# Fitting a helical minibinder to a Uma2 family endonuclease

A tryptophan on a loop near the start of the target chain is the landmark of this site. Around it lie a phenylalanine, a run of aliphatic side chains and several charged groups. The target is a Uma2 family endonuclease from a Burkholderiales bacterium, possibly a single domain of the protein.

Target sequence: MGAEGELERFRWTVTDYHRMVEVGLLDADARVELIDGEIVRMAPIGLLHADCVNRIGVRLARAVGDDAYLSFGNPVRLSQYDEPQPDLMLLAPRSSGYSQHAPGPEDVLLAIEVSDSTLRTDLRIKVPLYARTGVAEVWVIDVENERLLAFDQLEASTYVRQREAKAGTALSPHRLPTLSIAVADIFNWRGG

Starting binder, 63 residues: MSNEEKKEVIYEAVNQLMKSIKNEEDREELLRQAKEVLDLIESGGSKEEIFEAFMRIHRFIRR

The two are predicted to dock like this:
């Protein structure tokens, strides 16, 4: 007995997605992500986006020490249908790193998305993706409005807390309370 | 990687996508776009041409 009247949406698995790369249909360097089984193009990297990622990355690298493993622009498998590429991640520390076993959602202490012209998509698609796959906290860096939107406190696959921070304040990830990021430092190109 | 391996992935992609598409015009368009990818592979199209053509097939996932 089939489920007549209900369309089963096709979804690429991560296995399918990796096979496409292996055979050369997707370039290994292609700027794509797998989101809910759909191969999605990443937005082009503009100068402000790149500078913002670099500013955050340098500060995180100096501040995290051994409390987290910093990952730059690498994909992360969050489910059999989801492999996004966050701009930055802080992963749970491992003494041998992640060379033997790839990180899963439980390893992601913080995912960071820098939104330059992509804010609506990041809020409508990527934040819910991180929530439903169990990522503890997401920061969305809104380049145009020079603010940080932090999403945490997962309940039933939804972030129930959202905070906004602007220049003049600092914010810490929930799982790394001693790591403080001054929001002005993220947007210093305007702080003249 | 061989042209036959690329074509096998495309055949499988089309087969899986056809399961989710009810509209006959969309199914015919999917087949036309799949043929474009296959023709590019056979004719030695560039990696960029093949990638762009392959990404057009993906548009049918969420209709």
């Amino acid at each position: 007995m089939g489920a007549e009247g209900e369309l089963e949406r096709f979804r690429w698995t991560v296995t399918d997605y990796h096979r496409m790369v292996e055979v050369g249909l997707l370039d290994a360097d292609a700027r794509v992500e797998l989101i809910d089984g759909e191969i999605v193009r990443m937005a082009p990297i503009g100068l402000l986006h790149a500078d913002c990622v670099n500013r955050i990355g340098v500060r995180l690298a100096r501040a995290v020490g051994d409390d987290a493993y910093l990952s730059f622009g690498n994909p992360v498998r969050l489910s059999q249908y989801d492999e996004p590429q966050p701009d930055l991640m802080l992963l749970a520390p491992r003494s041998s790193g992640y060379s033997q076993h790839a990180p899963g959602p439980e390893d992601v202490l913080l995912a960071i998305e820098v939104s330059d012209s992509t804010l609506r998509t990041d809020l409508r698609i990527k934040v819910p993706l991180y929530a439903r796959t169990g990522v503890a906290e997401v920061w969305v860096i809104d380049v145009e409005n020079e603010r940080l939107l932090a999403f945490d406190q997962l309940e039933a696959s939804t972030y129930v807390r959202q905070r906004e921070a602007k220049a003049g304040t600092a914010l810490s990830p929930h799982r790394l309370p001693t790591l403080s990021i001054a929001v002005a430092d993220i947007f210093n190109w305007r702080g003249g | 990687m061989s042209n036959e391996e690329k074509k096998e992935v495309i055949y499988e992609a089309v087969n899986q996508l056809m399961k989710s598409i009810k509209n006959e015009e969309d199914r015919e368009e999917l087949l036309r776009q799949a043929k474009e990818v296959l023709d590019l592979i056979e004719s030695g199209g560039s990696k960029e041409e093949i990638f762009e053509a392959f990404m057009r097939i993906h548009r049918f996932i969420r209709r």

The structures are predictions, and every verdict on binding is computed from their interfaces, not measured.

The binder faces the target with helices 1 and 3. Each trial edits the incumbent, the best design up to that point, and is compared with it.

## 1. A13->P

A13->P is predicted to destabilize the complex. The binder's A13, in helix 1, rests against target W12, whereas the proline variant cannot be placed reliably on the target. Proline lacks the amide hydrogen that a helix needs for backbone hydrogen bonding, so it probably distorts this part of the binding face. Alanine stays.

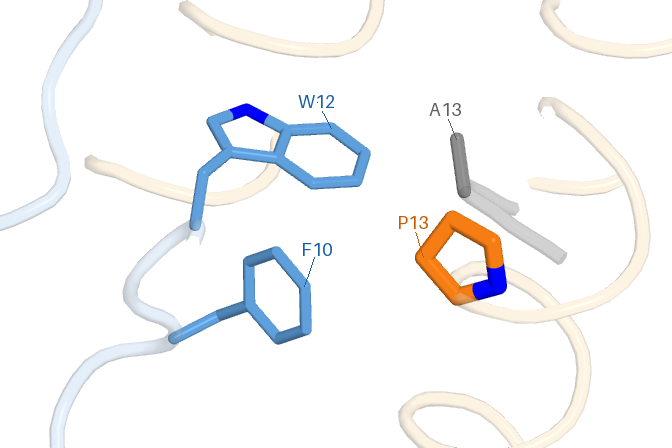
A13->P beside target F10 and W12, with the old side chain in gray, the new one in orange and the target's residues in blue. Only one of the repeated predictions is pictured each time, with dashes for its possible hydrogen bonds; only those that persist from model to model count as bonds in the text.

## 2. M1->Q and Q16->R

With M1->Q and Q16->R, predicted affinity increases sharply. The binder's first residue touches target V23 both before and after. In helix 1, Q16 meets only target F10, while arginine keeps that contact, reaches W12 and forms a salt bridge with target D16. Arginine offers a hydrocarbon stem for the rings and a positive tip for the carboxylate, which makes it the likelier contributor, although the edits are not tested apart. Both enter the incumbent.

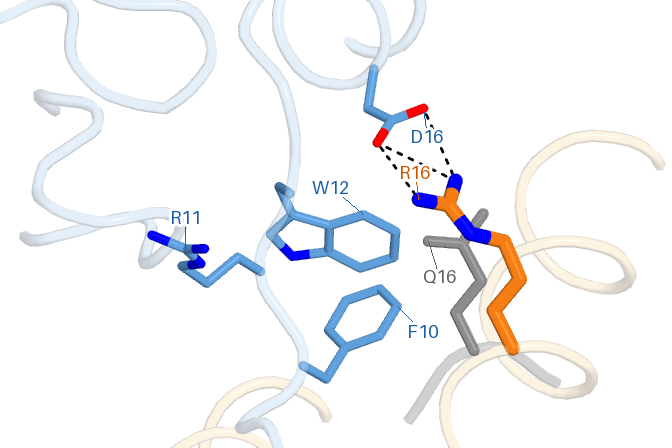
Q16->R with target F10, R11, W12 and D16.

## 3. R16->W

The R16->W variant scores below the incumbent. Tryptophan lies along target E8, R9 and F10, giving up the contact with W12 and the salt bridge to D16. The binder's E12 also ends up near target D16, acid against acid. Extra aromatic surface apparently cannot make up for a positive charge here, and arginine is retained.

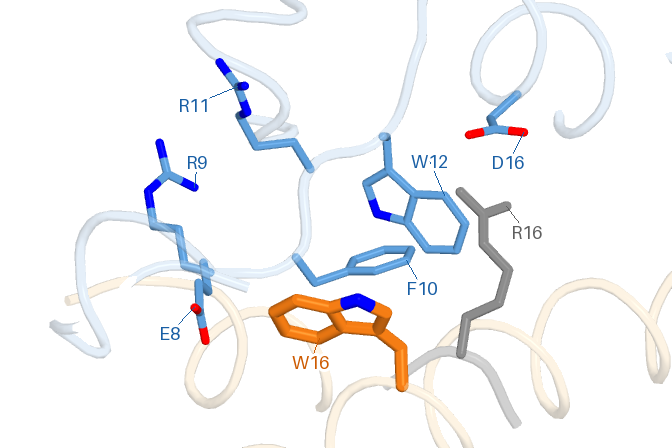
R16->W with the target stretch from E8 to W12, and D16.

## 4. E8->Y and F51->Y

Together, E8->Y and F51->Y are expected to hurt binding. Binder position 8, in helix 1, only grazes target R19 with either side chain. In helix 3, F51 nestles among target L26, A30, V32 and R41, and tyrosine keeps just L26 and V32. Its hydroxyl may fit poorly in this largely nonpolar patch, but a cost from position 8 cannot be excluded. Neither edit is kept.

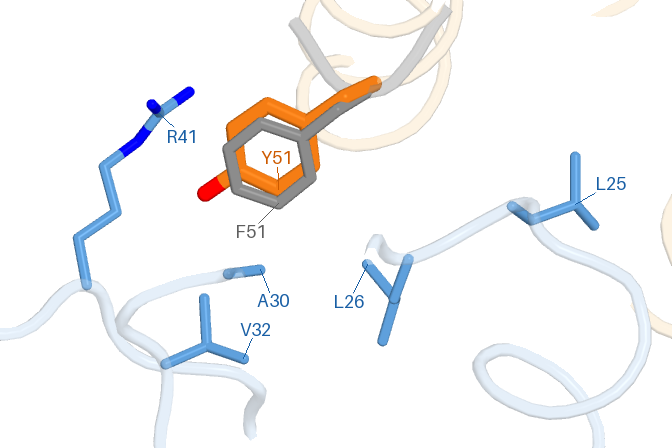
F51->Y with target L25, L26, A30, V32 and R41.

## 5. E5->F and K6->V

Predicted affinity is much lower with E5->F and K6->V, both in helix 1. Binder position 5 leans on target V23 in either form. K6 hydrogen-bonds to the V23 backbone and lies across V23, G24 and L25; valine loses the bond and the G24 contact. Elsewhere, the binder's F54 parts from target L26. Valine's short reach and modest helix propensity may contribute, though the loss cannot be assigned to one edit. The incumbent stands.

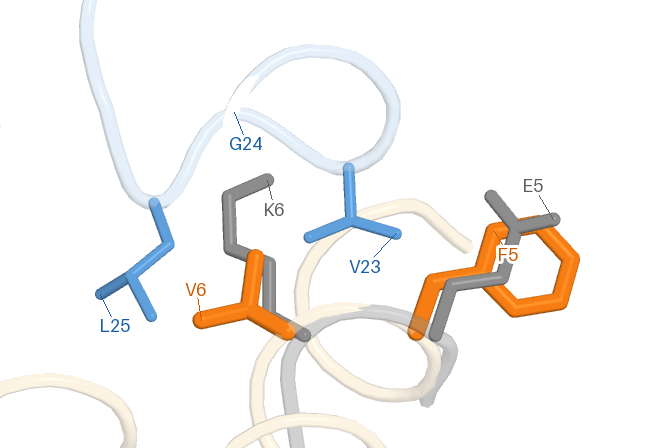
K6->V and E5->F beside target V23, G24 and L25.

## 6. Q1->M and F51->Y

Combining Q1->M with F51->Y is predicted to destabilize the complex markedly. The restored methionine at the binder's tip makes no lasting contact, where glutamine touches target V23. Y51 keeps target L26, A30 and V32 but loses R41. Tyrosine at this position has now appeared in two lower-scoring variants, which casts suspicion on it without isolating it. Both edits are dropped.

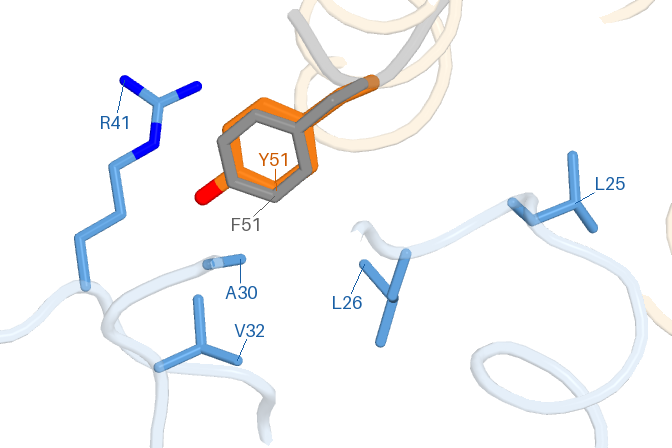
F51->Y amid target L25, L26, A30, V32 and R41.

## 7. R62->F

R62->F raises predicted affinity. Near the end of helix 3, the binder's arginine forms a salt bridge with target E38. Phenylalanine gives up that charge pair but stays against E38 and spreads over target R9, F10, W12 and G37. The binder's H58 also gains a hydrogen bond to the backbone of target I39. Covering the aromatic loop is probably worth more than the salt bridge, since water competes strongly for charges at a protein's surface. F62 joins the incumbent.

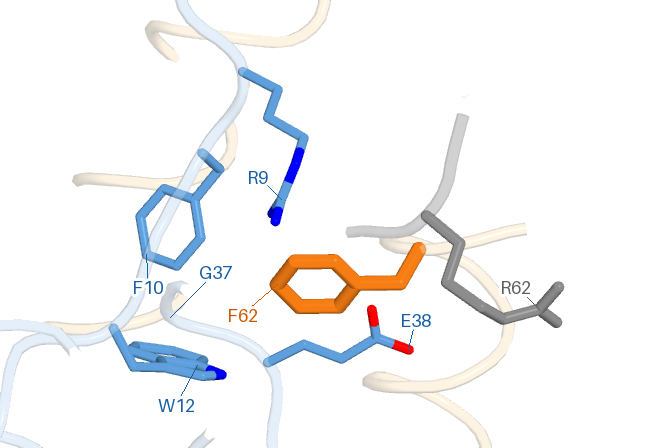
R62->F with target R9, F10, W12, G37 and E38.

## 8. K6->M

K6->M leaves predicted affinity essentially unchanged. Methionine cannot make lysine's hydrogen bond to the backbone of target V23, but it still lies against V23 and G24. This suggests that the bond adds little, and that a long, unbranched side chain serves at binder position 6 with or without a charge. The incumbent keeps lysine.

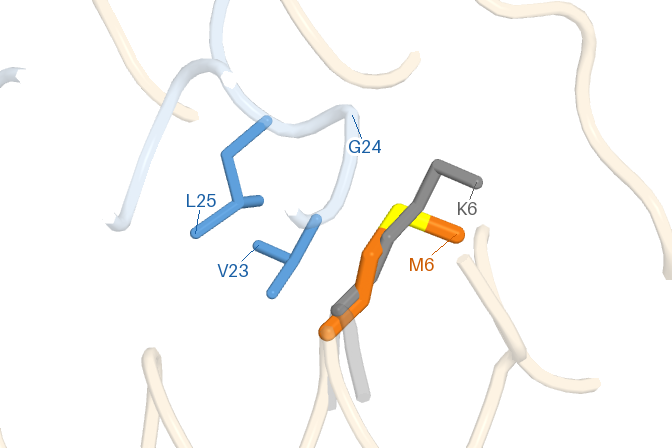
K6->M beside target V23, G24 and L25.

## 9. K6->M and Y11->R

A variant with K6->M and Y11->R scores about level with the incumbent. The binder's M6 again lacks the hydrogen bond, and this time touches target L25 as well as V23 and G24, while binder V9 loses L25. Position 11, in helix 1, has no persistent target contact as tyrosine or arginine, consistent with its apparent tolerance. Neither edit is adopted.

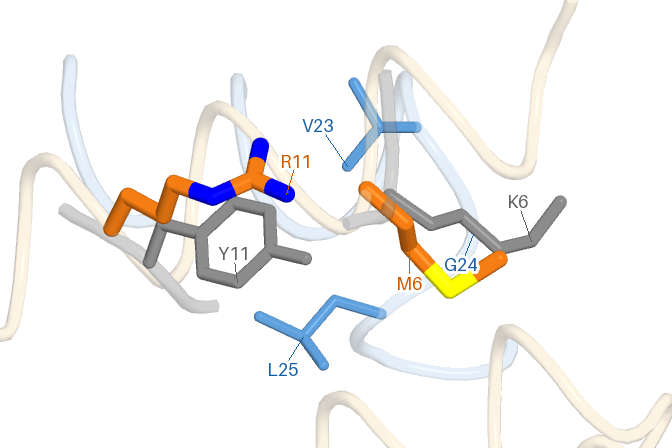
The K6->M, Y11->R variant near target V23, G24 and L25.

## 10. I10->D and E52->Q

The pair I10->D and E52->Q is expected to hurt severely. In the incumbent, I10 of helix 1 sits against target L25, and E52 of helix 3 forms a salt bridge with target R41. No dependable binding arrangement emerges for the variant. One edit puts a charge beside a leucine and the other removes an arginine's partner, so either could be responsible. Both are discarded.

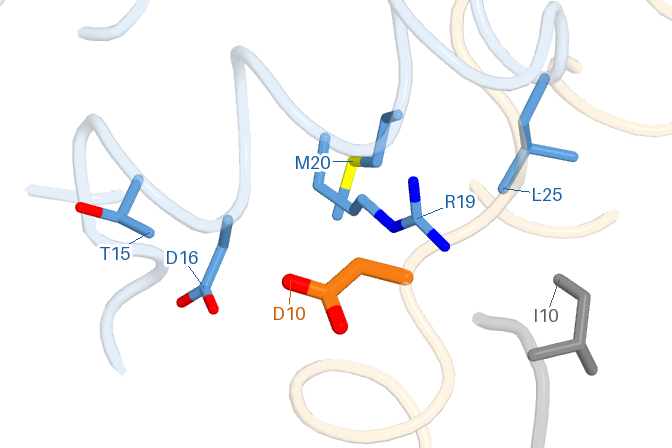
I10->D, with the variant laid onto the earlier design's pose, near target D16, R19, M20 and L25.

## 11. E48->K

E48->K makes no appreciable difference to predicted affinity. Neither side chain at this helix 3 position holds a contact with the target in these models, which probably explains why even a charge reversal is tolerated. Glutamate remains.

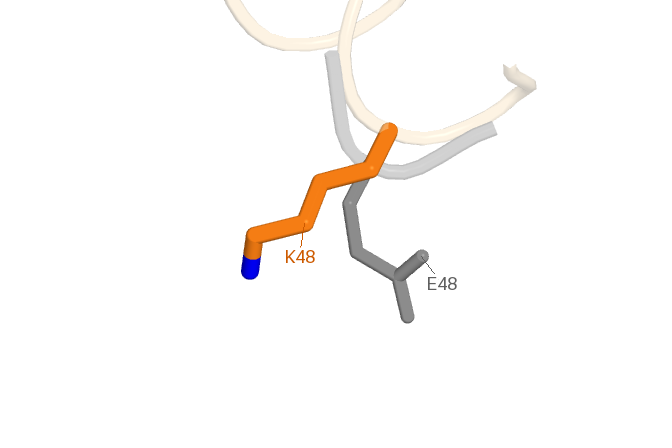
E48->K, with no target residue close enough to be drawn.

## 12. E5->W and R59->S

With E5->W and R59->S, predicted affinity holds roughly steady. Tryptophan touches target V23 just as glutamate does, and its bulk finds no further partner. Serine removes a helix 3 charge that sits near the like-charged target R41, while the binder's F51 loses contact with that arginine. The effects may be small or may cancel, and the incumbent is unchanged.

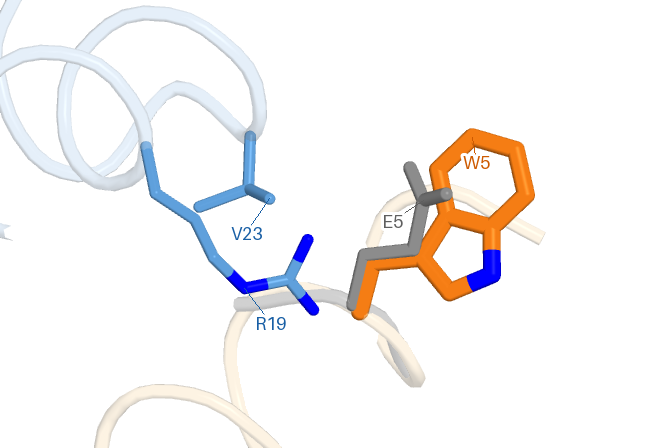
E5->W beside target R19 and V23.

## 13. L17->A, F51->W and F54->L

The triple edit L17->A, F51->W and F54->L scores far below the incumbent. In helix 1, L17 touches target F10 and W12, but alanine reaches only F10. W51 trades target A30 for V32 and I39. F54, in helix 3, spans target M20, L25 and L26, and leucine leaves all of them for W12. The binder's F62 loses W12 too. Shrinking two hydrophobic side chains while enlarging a third plausibly spoils the fit of both helices. None is carried forward.

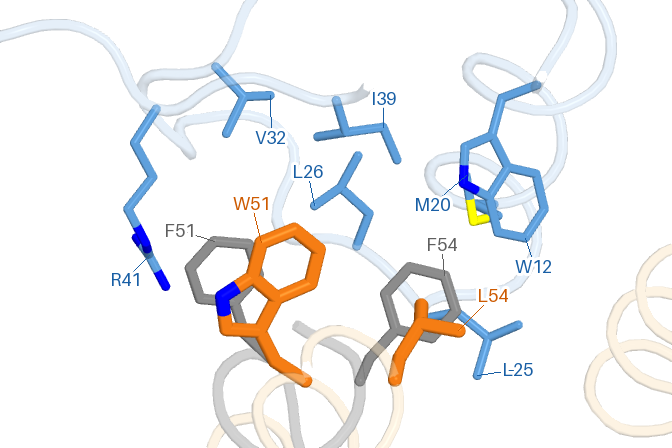
F51->W and F54->L with target W12, M20, L25, L26, V32, I39 and R41.

## 14. V9->A, I10->A and F51->W

Predicted affinity decreases steeply with V9->A, I10->A and F51->W. The binder's V9, in helix 1, meets target R19, V23 and L25, whereas alanine merely brushes the last two. A10 still touches L25, and binder K6 loses its hold on V23. W51 keeps the phenylalanine's partners and adds target D27. Thinner packing along helix 1 is a reasonable explanation, but tryptophan is also present in trial 13 and may share the blame. The variant is set aside.

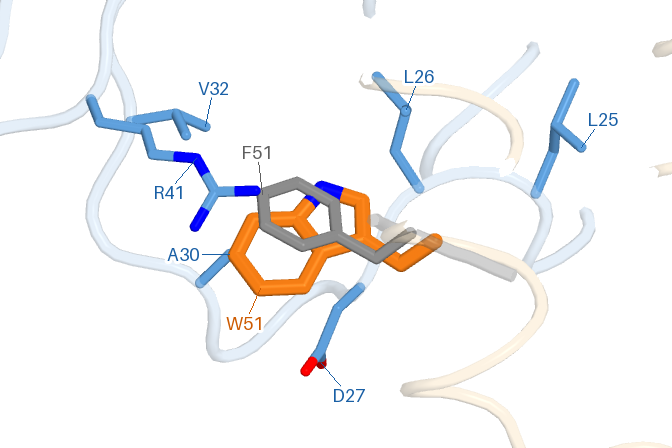
F51->W with target L25, L26, D27, A30, V32 and R41.

## 15. E5->L and F54->I

E5->L with F54->I is predicted to destabilize the complex substantially. Binder position 5 still touches target V23. Isoleucine at 54 keeps target L25 but loses M20 and L26, and the binder's L17 and F51 slip away from W12 and A30 respectively. Since position 5 accepts even tryptophan in trial 12, the loss of the broad ring at 54 is the likelier cause. The incumbent stays.

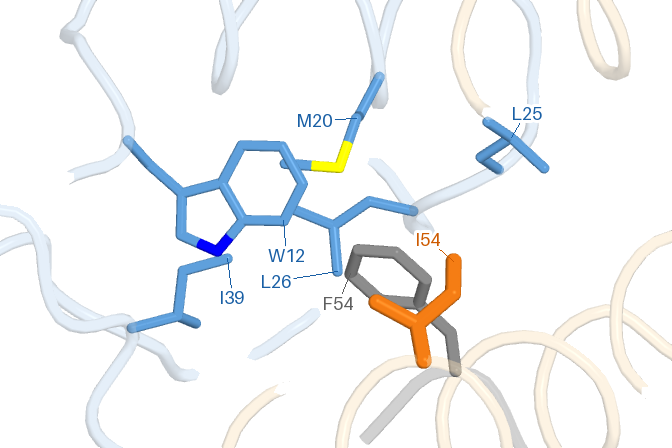
F54->I with target W12, M20, L25, L26 and I39.

## 16. K6->M, R16->K and F51->L

Predicted affinity is higher with K6->M, R16->K and F51->L. The binder's M6 lies against target V23 and G24 without lysine's hydrogen bond. K16 preserves the F10 contact and the D16 salt bridge, and also nestles against D16. L51 keeps only target A30, releasing L26 and R41. Elsewhere, binder E12 gains a salt bridge with target R19, V9 exchanges L25 for M20, S20 reaches F10, and F54 loses L26.

K6->M alone is neutral, so the gain probably involves position 16, position 51 or both. A smaller residue at 51 may let the helices settle differently, but its own contacts do not explain the result. All three edits pass into the incumbent.

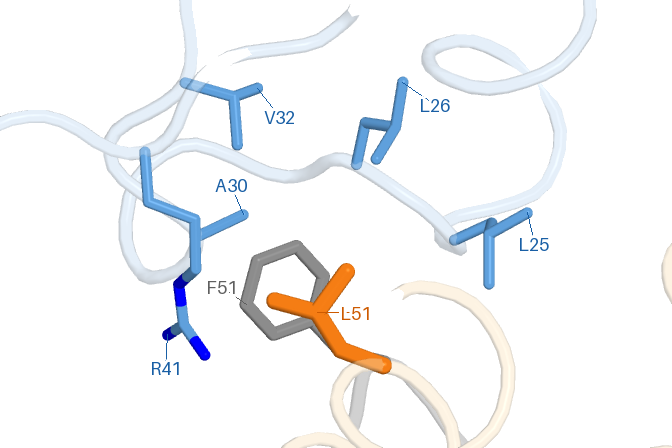
F51->L with target L25, L26, A30, V32 and R41.

## 17. Q1->P

Q1->P is expected neither to help nor to hurt noticeably. The binder's Q1 touches target E22 and V23 and hydrogen-bonds to the E22 backbone, while proline makes no lasting contact. These terminal interactions evidently count for little, and proline here, unlike at position 13, has no helix to interrupt. Glutamine is retained.

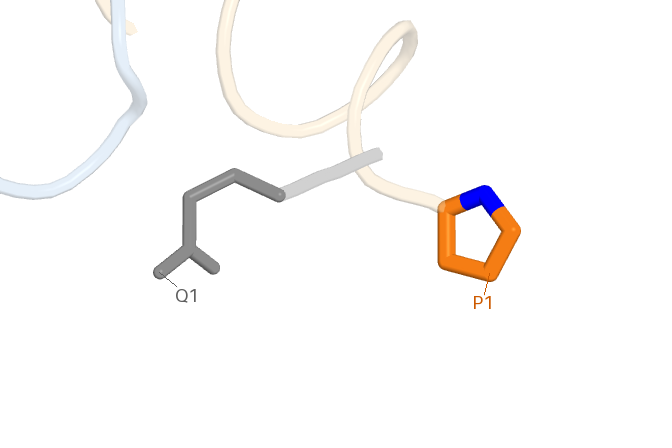
Q1->P, with the old binder laid onto the new pose and no target residue close enough to be drawn.

## 18. E5->G, E48->L and F54->E

With E5->G, E48->L and F54->E, the design scores far below the incumbent. Before the edits, binder E5 skims target V23, E48 now forms a salt bridge with R41, and F54 rests on M20, L25 and I39. The variant has no trustworthy placement on the target. A carboxylate in that hydrophobic patch is the leading suspect, although glycine may loosen helix 1 and leucine removes a charge pair. None of the edits is kept.

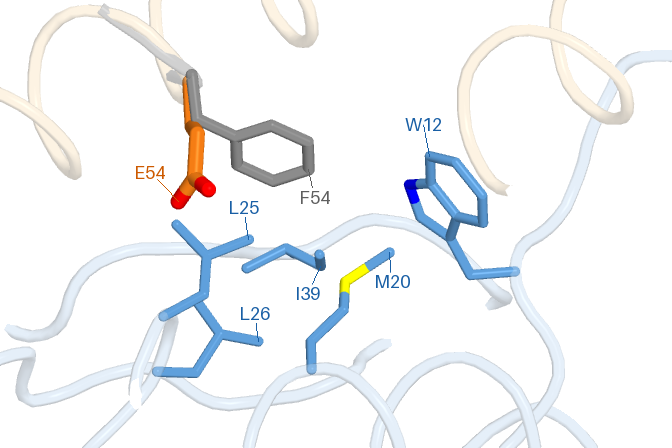
F54->E, with the variant laid onto the earlier design's pose, near target W12, M20, L25, L26 and I39.

## The resulting design

The best design is that of trial 16, which carries M1->Q, K6->M, Q16->K, F51->L and R62->F relative to the start. Its interface is modelled with confidence, and its predicted affinity is far higher than that of the starting binder.

Final sequence: QSNEEMKEVIYEAVNKLMKSIKNEEDREELLRQAKEVLDLIESGGSKEEILEAFMRIHRFIFR

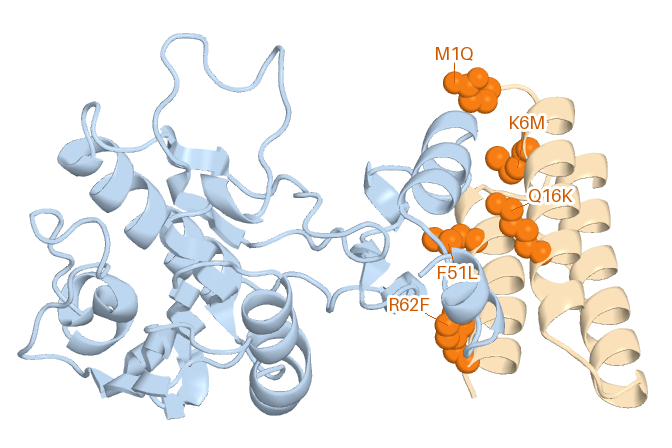
The whole final complex, with the target in pale blue, the binder in pale orange and side chains that differ from the start as orange spheres.

## What the target wants

The predictions favor a binder that surrounds target F10 and W12. Binder A13 and L17 meet this loop from helix 1, H58 hydrogen-bonds to W12 from helix 3, and an aromatic ring at 62 scores above arginine. Position 16 is best served by a long, positive side chain that can lie along F10 and pair with target D16.

The target's aliphatic surface around M20, V23, L25 and I39 appears to call for hydrophobic partners, such as binder V9, F54 and M55. Every replacement of F54 accompanies a large predicted loss, though always alongside other edits. Leucine or phenylalanine is preferred at 51, and lysine or methionine at 6. At the rim, binder glutamates 12, 48 and 52 meet target R19 and R41, although position 48 tolerates lysine in an earlier design. Positions 1, 11 and 59 seem to offer some freedom.

The models argue against proline at 13 and tryptophan at 16. With less certainty, because the edits come in groups, they also disfavor tyrosine or tryptophan at 51, valine at 6, trimming the hydrophobic face of helix 1, and acidic side chains at 10 or 54.